# Fitting a minibinder to a methyltransferase DNA-binding domain protein

How does a small helical protein cover a surface where nonpolar patches lie beside positive charges and exposed backbone? It has to shield the greasy parts from water without leaving polar groups buried and unpaired. This site on a methylated-DNA-[protein]-cysteine S-methyltransferase DNA binding domain-containing protein from Micrococcaceae poses that problem to a 65-residue minibinder. All structures and outcomes described here come from computation, and none has been measured.

Target sequence: MNEAGVQEPIEYGQAVHQLARLIPAGAVLSYGDVAELLGSGGPRQVGKAMALAPGGTPWWRVLRANGSIADPLMPVALEHWNEEKLALPEKKVDMNKFRWNPTPAAWDEIDILRSSLGNPKMSEMDDEL

Starting binder: NRRLSRRERRRRVIRAYRGMKREGARNGALDAEMVKALAIFAIADEFGLSEEEIRAIIDEYEAEQ

Structure prediction before any mutation:
Amino acid sequence: MNEAGVQEPIEYGQAVHQLARLIPAGAVLSYGDVAELLGSGGPRQVGKAMALAPGGTPWWRVLRANGSIADPLMPVALEHWNEEKLALPEKKVDMNKFRWNPTPAAWDEIDILRSSLGNPKMSEMDDEL
Amino acid sequence: NRRLSRRERRRRVIRAYRGMKREGARNGALDAEMVKALAIFAIADEFGLSEEEIRAIIDEYEAEQ
Repeated sequence: MNEAGVQEPIEYGQAVHQLARLIPAGAVLSYGDVAELLGSGGPRQVGKAMALAPGGTPWWRVLRANGSIADPLMPVALEHWNEEKLALPEKKVDMNKFRWNPTPAAWDEIDILRSSLGNPKMSEMDDEL
Repeated sequence: NRRLSRRERRRRVIRAYRGMKREGARNGALDAEMVKALAIFAIADEFGLSEEEIRAIIDEYEAEQ
């Protein structure tokens, strides 16, 4: 955000990576959840961005809708899931139990990302009818 | 709409993969096999093909390099 408070546009992949970094240990989102929170894109675009994630991005917290992750990622993901108490006996995360519910401060950050993509803030999406 | 020929689809799959592989090698959190797995996921969805079909195209391409 610049000095005048005007949001500079960012690339979608950058927004995906920044959102992923907001997900706390012990919480997860699906690829579709990320797109929904950002207000645009879909699971394909999010998956593409996660393939390009820079170091420090907690990629093991962004999963398929059923709580699984691709096999080559599984060994490293399982280590993180166990540490974060997310893993279940079937090598999946229970998405209904562990899906991230952002705090108000996190919602402020998400709204910054949404605005940077040209999308309406969640705080401004109240239904009027 | 016309369906893409098998050869044109293969070319587009390979182009998409090469771009993601090249970009993922820079300061990435994922090693090459992990990048490949997520690329396969994203490309399969984009082209409406199974991940196994995309993996087969990519594996053949890599064997030829």

The binder's second helix supplies most of the starting interface, running from Met34, against target Trp59 and Leu73, to Asp45 and Glu46, beside target Arg44. The first helix, the loop that follows it and the third helix add further contacts. Each candidate mutates the binder and is compared with the best design so far.

## 1. Met34Asn

Met34Asn is predicted to be strongly deleterious. Methionine in the second helix rests against target Trp59 and Leu73, and with asparagine the binder has no reliable placement. The short amide probably cannot replace that packing.

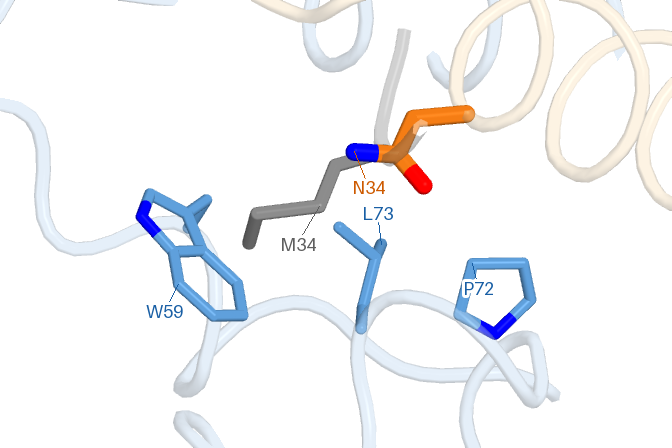
Met34Asn, with the old side chain in gray, the new one in orange, and target Trp59, Pro72 and Leu73 in blue. The close-ups each come from a single predicted structure, whose polar contacts are dashed; the discussion ignores those that don't recur across predictions.

## 2. Ala29Leu/Asp45Ser

Predicted binding is greatly reduced by Ala29Leu/Asp45Ser. Loop residue Ala29 shares a backbone hydrogen bond with target Ala53, while Asp45 forms a salt bridge with target Arg44. Leucine might crowd the loop and serine removes a charge, but the new complex is too uncertain to separate these effects.

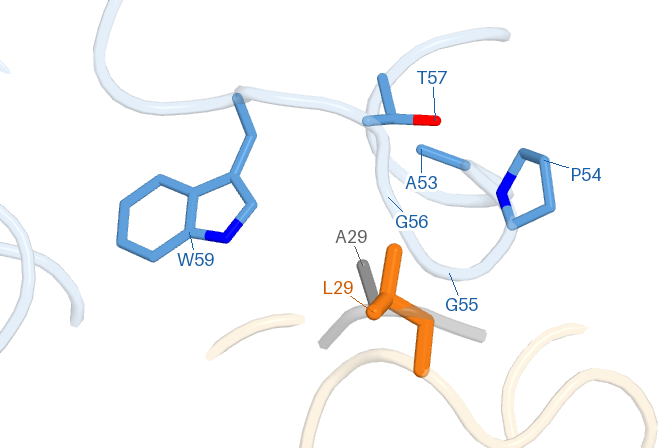
Ala29Leu with target Ala53, Pro54, Gly55 and Trp59.

## 3. Val35Ala/Leu38Met

The Val35Ala/Leu38Met candidate is a much poorer predicted binder. In the second helix, Val35 only grazes target Ala51, whereas Leu38 nestles among target Met50, Ala51 and Leu73. Replacing the branched leucine seems the likelier cause, although neither mutation is tested alone and no dependable arrangement emerges.

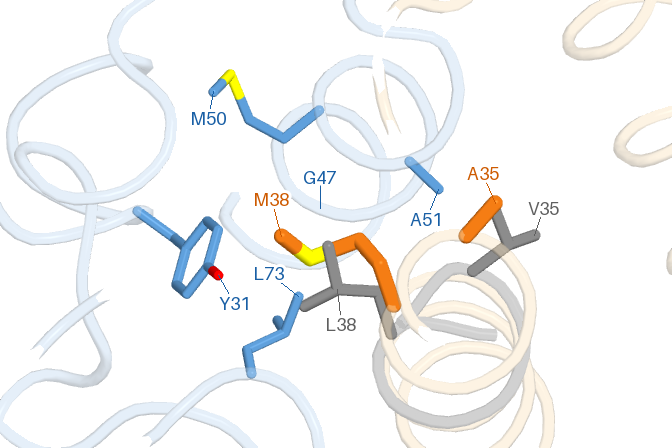
Val35Ala and Leu38Met with target Tyr31, Gly47, Met50, Ala51 and Leu73.

## 4. Leu38Phe/Glu51Pro

Leu38Phe/Glu51Pro underperforms badly in silico. A bulky ring replaces the leucine lying against target Met50, Ala51 and Leu73, and proline removes the acid that pairs with target Arg64. Proline also lacks a backbone NH and may distort the third helix. Either mutation could explain why the binder's position becomes uncertain.

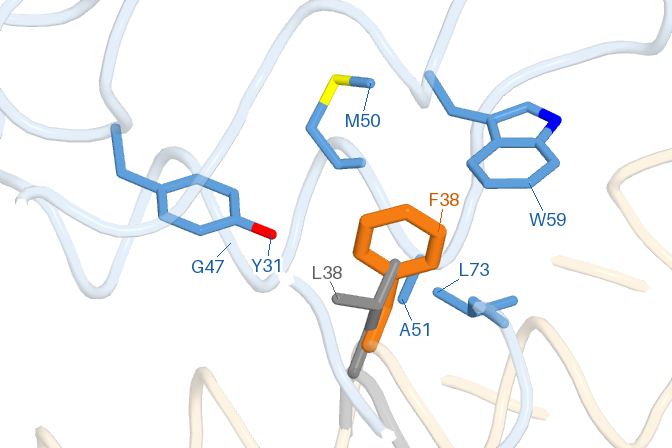
Leu38Phe with target Tyr31, Met50, Ala51, Trp59 and Leu73.

## 5. Ala37Phe

The predicted effect of Ala37Phe is strongly negative. Alanine's methyl group lies against target Pro72, and the mutant cannot be placed with confidence. The second helix may pass too close to the target here to admit a ring.

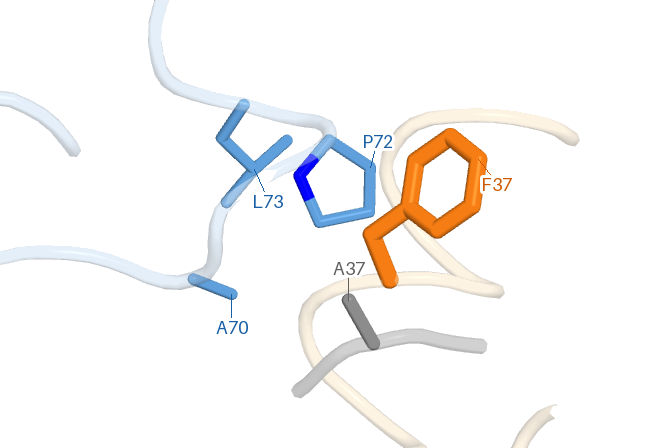
Ala37Phe with target Ala70, Pro72 and Leu73.

## 6. Leu30Arg

Leu30Arg sharply reduces predicted binding. This loop leucine covers target Ala51 and Trp59, a nonpolar patch with no acid to offset arginine's charge. The mismatch may involve shape as well as polarity, though the new contacts are unresolved.

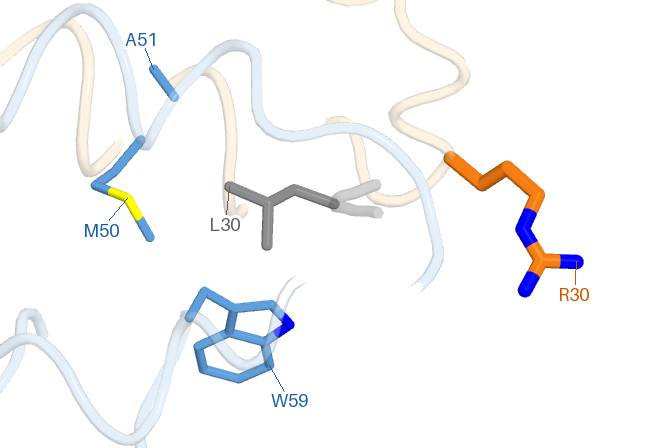
Leu30Arg, overlaid on the earlier design's pose, with target Met50, Ala51 and Trp59.

## 7. Glu46Leu

Glu46Leu makes a poorer predicted binder. Both side chains lean on target Arg44 from the second helix, so the contacts alone do not explain the loss. A long, charged side chain may suit this polar spot better than a hydrocarbon.

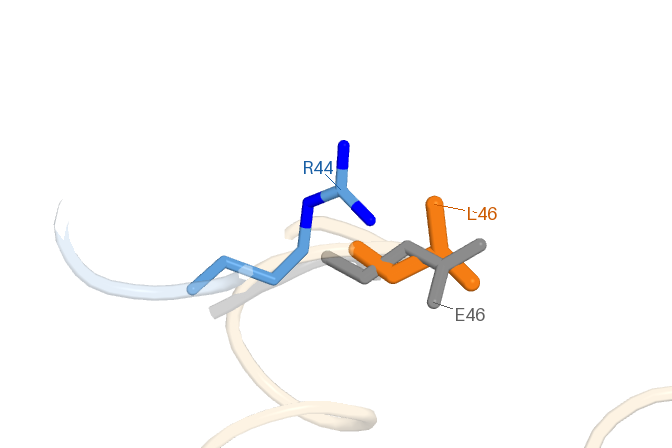
Glu46Leu with target Arg44.

## 8. Asn27Gln/Glu46Arg

Together, Asn27Gln/Glu46Arg are predicted to be highly deleterious. The backbone of Asn27 hydrogen-bonds to that of target Gly55, and Glu46 touches target Arg44. The mutant yields no trustworthy complex. Asparagine adopts turn conformations more readily than glutamine, so the loop may suffer, but this pair cannot assign the blame.

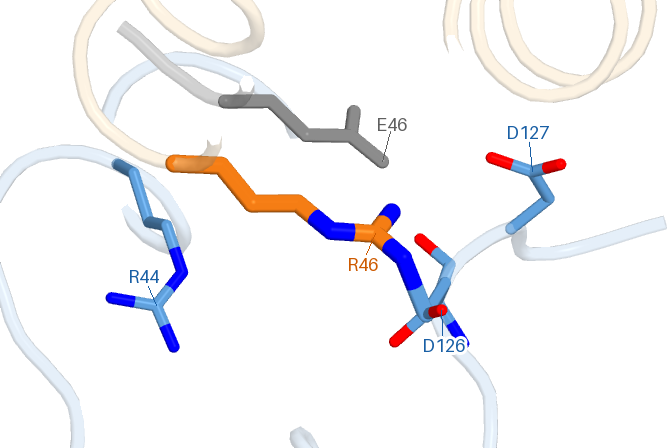
Glu46Arg with target Arg44, Asp126 and Asp127.

## 9. Gly24Leu

Gly24Leu has a large negative predicted effect. Glycine in the first helix just brushes target Ala51 and Leu52, and with leucine the binding mode is undefined. A light contact need not mean spare room, and the added bulk may force the surfaces apart.

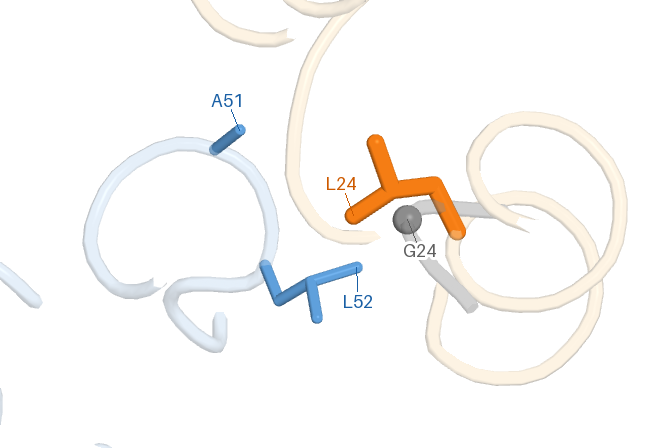
Gly24Leu with target Ala51 and Leu52.

## 10. Leu30Phe

Leu30Phe underperforms in silico. Phenylalanine keeps the loop position hydrophobic, yet no reliable fit replaces leucine's contact with target Ala51 and Trp59. Nonpolar character alone is apparently insufficient.

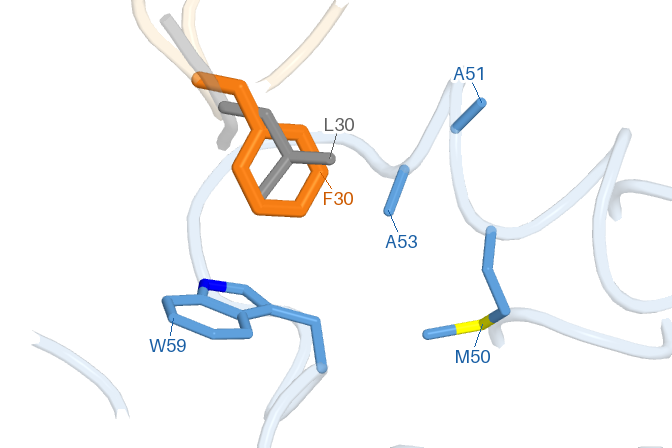
Leu30Phe with target Met50, Ala51, Ala53 and Trp59.

## 11. Leu30Val

With Leu30Val, predicted binding is much reduced. Valine is shorter and may fail to reach target Ala51 and Trp59, though its placement is uncertain. Charged, larger and smaller replacements have all lost, suggesting that leucine's particular shape matters.

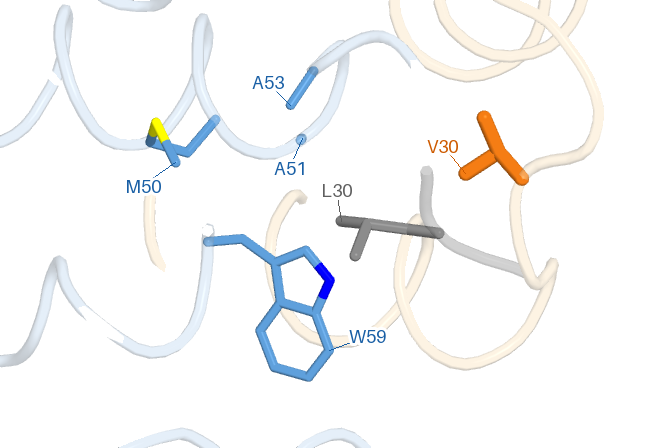
Leu30Val, overlaid on the earlier design's pose, with target Met50, Ala51, Ala53 and Trp59.

## 12. Phe41Leu

Phe41Leu is a far poorer predicted binder. The ring extends from the second helix to target Tyr31 and Gly47, and without it no convincing complex forms. A glycine leaves a flat opening on a helix, which a ring plausibly covers better than leucine does.

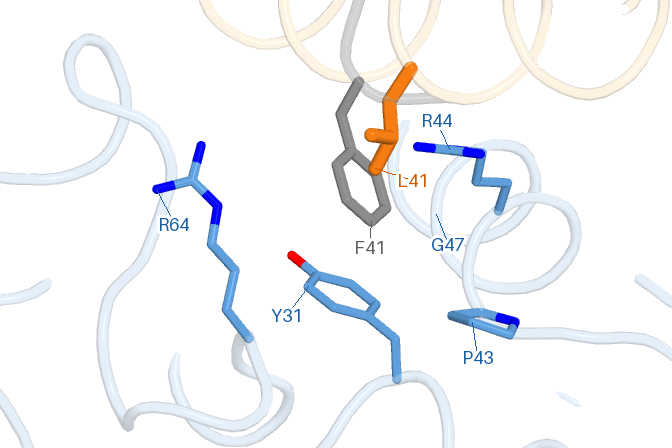
Phe41Leu with target Tyr31, Pro43, Arg44, Gly47 and Arg64.

## 13. Met34Val

The predicted effect of Met34Val is negative. Methionine's contact with target Trp59 and Leu73 gives way to an uncertain interface, perhaps because valine, like asparagine, is short and less suited to a helix. The starting binder remains the best design so far.

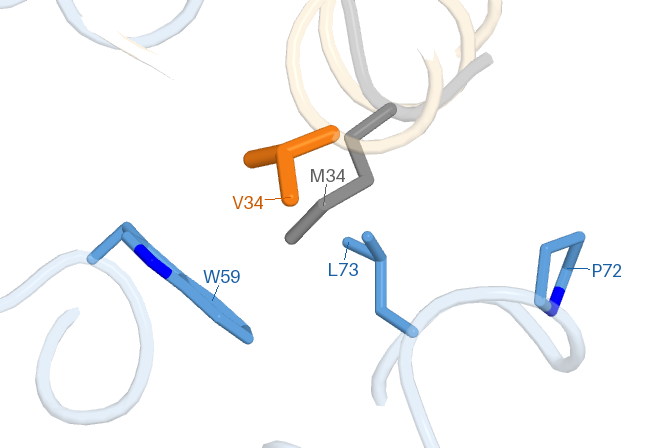
Met34Val with target Trp59, Pro72 and Leu73.

## 14. Ala16Leu/Glu46Arg

Predicted binding is improved by Ala16Leu/Glu46Arg. Ala16 in the first helix has no steady partner, but leucine reaches target Glu128 and Leu129. Arg46 still lies against target Arg44 despite their like charges. It also contacts target Asp126 and Leu129 and hydrogen-bonds to that aspartate's backbone. Elsewhere, binder Met20 gains target Leu129, while binder Ala42 loses target Lys48.

Engaging the target's C-terminal end probably outweighs the repulsion, though neither mutation can be credited alone. Both are carried forward.

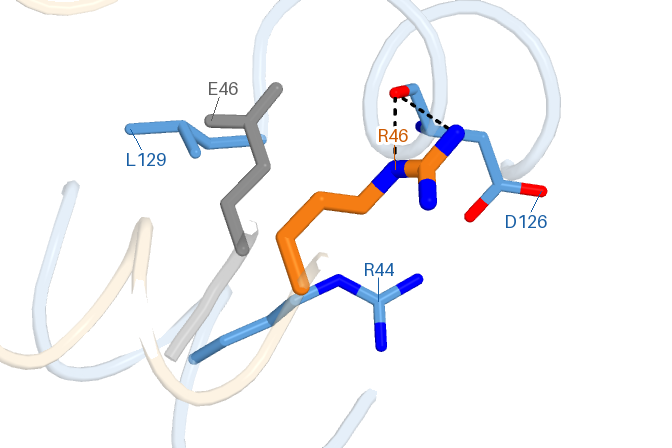
Glu46Arg with target Arg44, Asp126 and Leu129.

## 15. Met34Gln

On this new background, Met34Gln is predicted to be strongly deleterious. Glutamine keeps methionine's contact with target Leu73 but loses target Trp59 and gains no hydrogen bond. Farther along the helix, Asp45 loses its salt bridge to target Arg44, and Arg46 its packing against target Asp126. An unpaired amide and a shift of the helix could both contribute. Methionine stays.

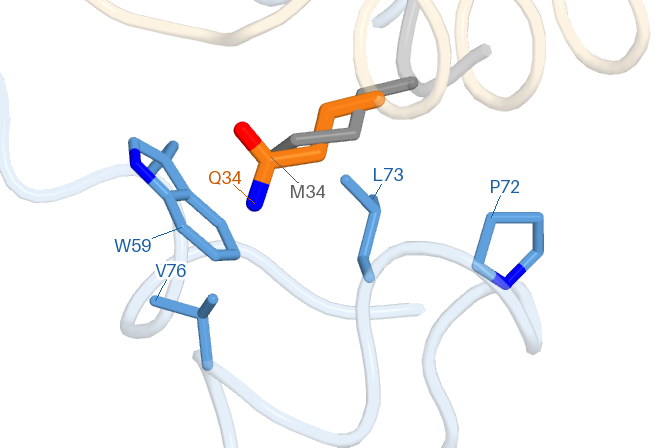
Met34Gln with target Trp59, Pro72, Leu73 and Val76.

## 16. Asp45Gly

Asp45Gly outperforms the best design so far in silico. Aspartate's packing and salt bridge with target Arg44 dwindle to a glancing contact, while binder Ala42 regains target Lys48. Losing an ion pair and placing glycine in a helix are usually costly, but removing the side chain may let this helix settle more comfortably. Gly45 is kept, along with Leu16 and Arg46.

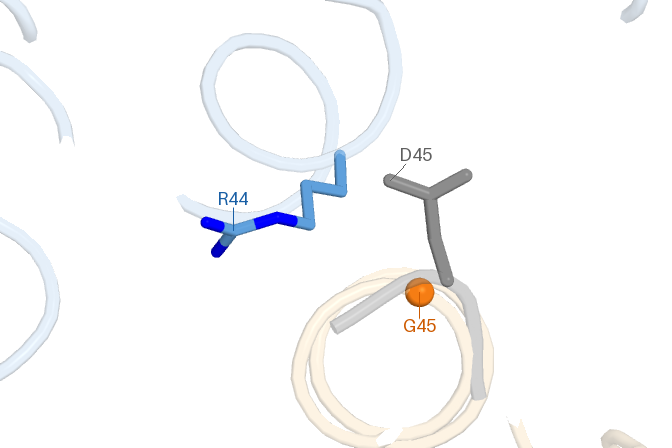
Asp45Gly with target Arg44.

## 17. Met34Gln

Met34Gln, now made with Gly45 present, is predicted to be beneficial. Glutamine again gives up target Trp59 and keeps target Leu73, but this time it also rests on target Pro72 and hydrogen-bonds to its backbone. Binder Leu30 gains a contact with target Leu73.

Only position 45 distinguishes this sequence from candidate 15, so glutamine's value depends on a residue three helical turns away. Glycine may permit a seating in which the amide finds a partner. The mutation is kept.

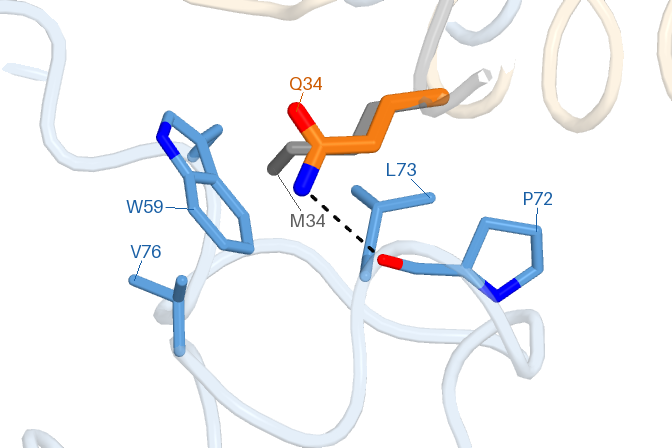
Met34Gln with target Trp59, Pro72, Leu73 and Val76.

## The resulting design

Candidate 17 is the best overall. It carries Ala16Leu/Met34Gln/Asp45Gly/Glu46Arg and is a far better predicted binder than the start, with a confidently modelled interface.

Final binder: NRRLSRRERRRRVIRLYRGMKREGARNGALDAEQVKALAIFAIAGRFGLSEEEIRAIIDEYEAEQ

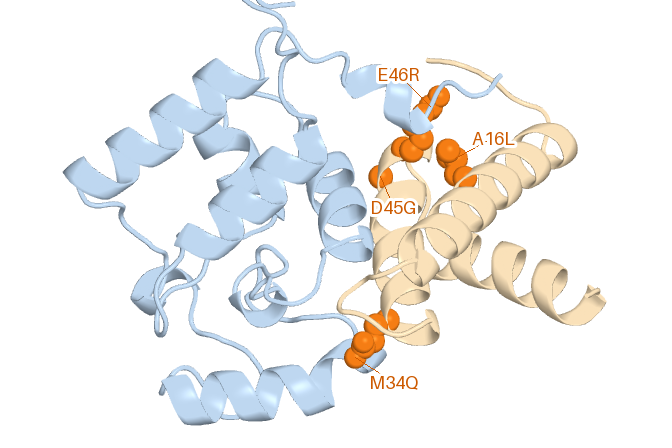
The whole final complex, with the target in pale blue, the binder in pale orange and the side chains that differ from the start as orange spheres.

## What this target wants from a binder

The predictions favor a closely fitted nonpolar center. Binder Leu30 covers target Ala51, Trp59 and Leu73, and the binder's Phe41 ring covers target Tyr31, Pro43 and Gly47. Between them, binder Leu38 meets target Met50, Ala51 and Leu73, although it is only ever mutated alongside another residue. Small residues are favored at binder positions 24 and 37.

Around that center, binder Met20 and Glu23 rest on target Lys48 and Leu52, respectively. The backbone of binder Ala29 bonds to target Ala53, and binder Glu51 pairs with target Arg64. Position 34 favors a long side chain: methionine when Asp45 is present, and glutamine, bonded to target Pro72, when Gly45 is. Binder Arg46, reaching target Asp126, is favored together with Leu16, though the leucine's contacts do not persist in the final interface.

The predictions argue against bulk at binder positions 24 and 37, a different shape or a charge at 30, short side chains at 34, and leucine at 41 or 46. They also favor retrying a rejected mutation once another part of the interface has changed.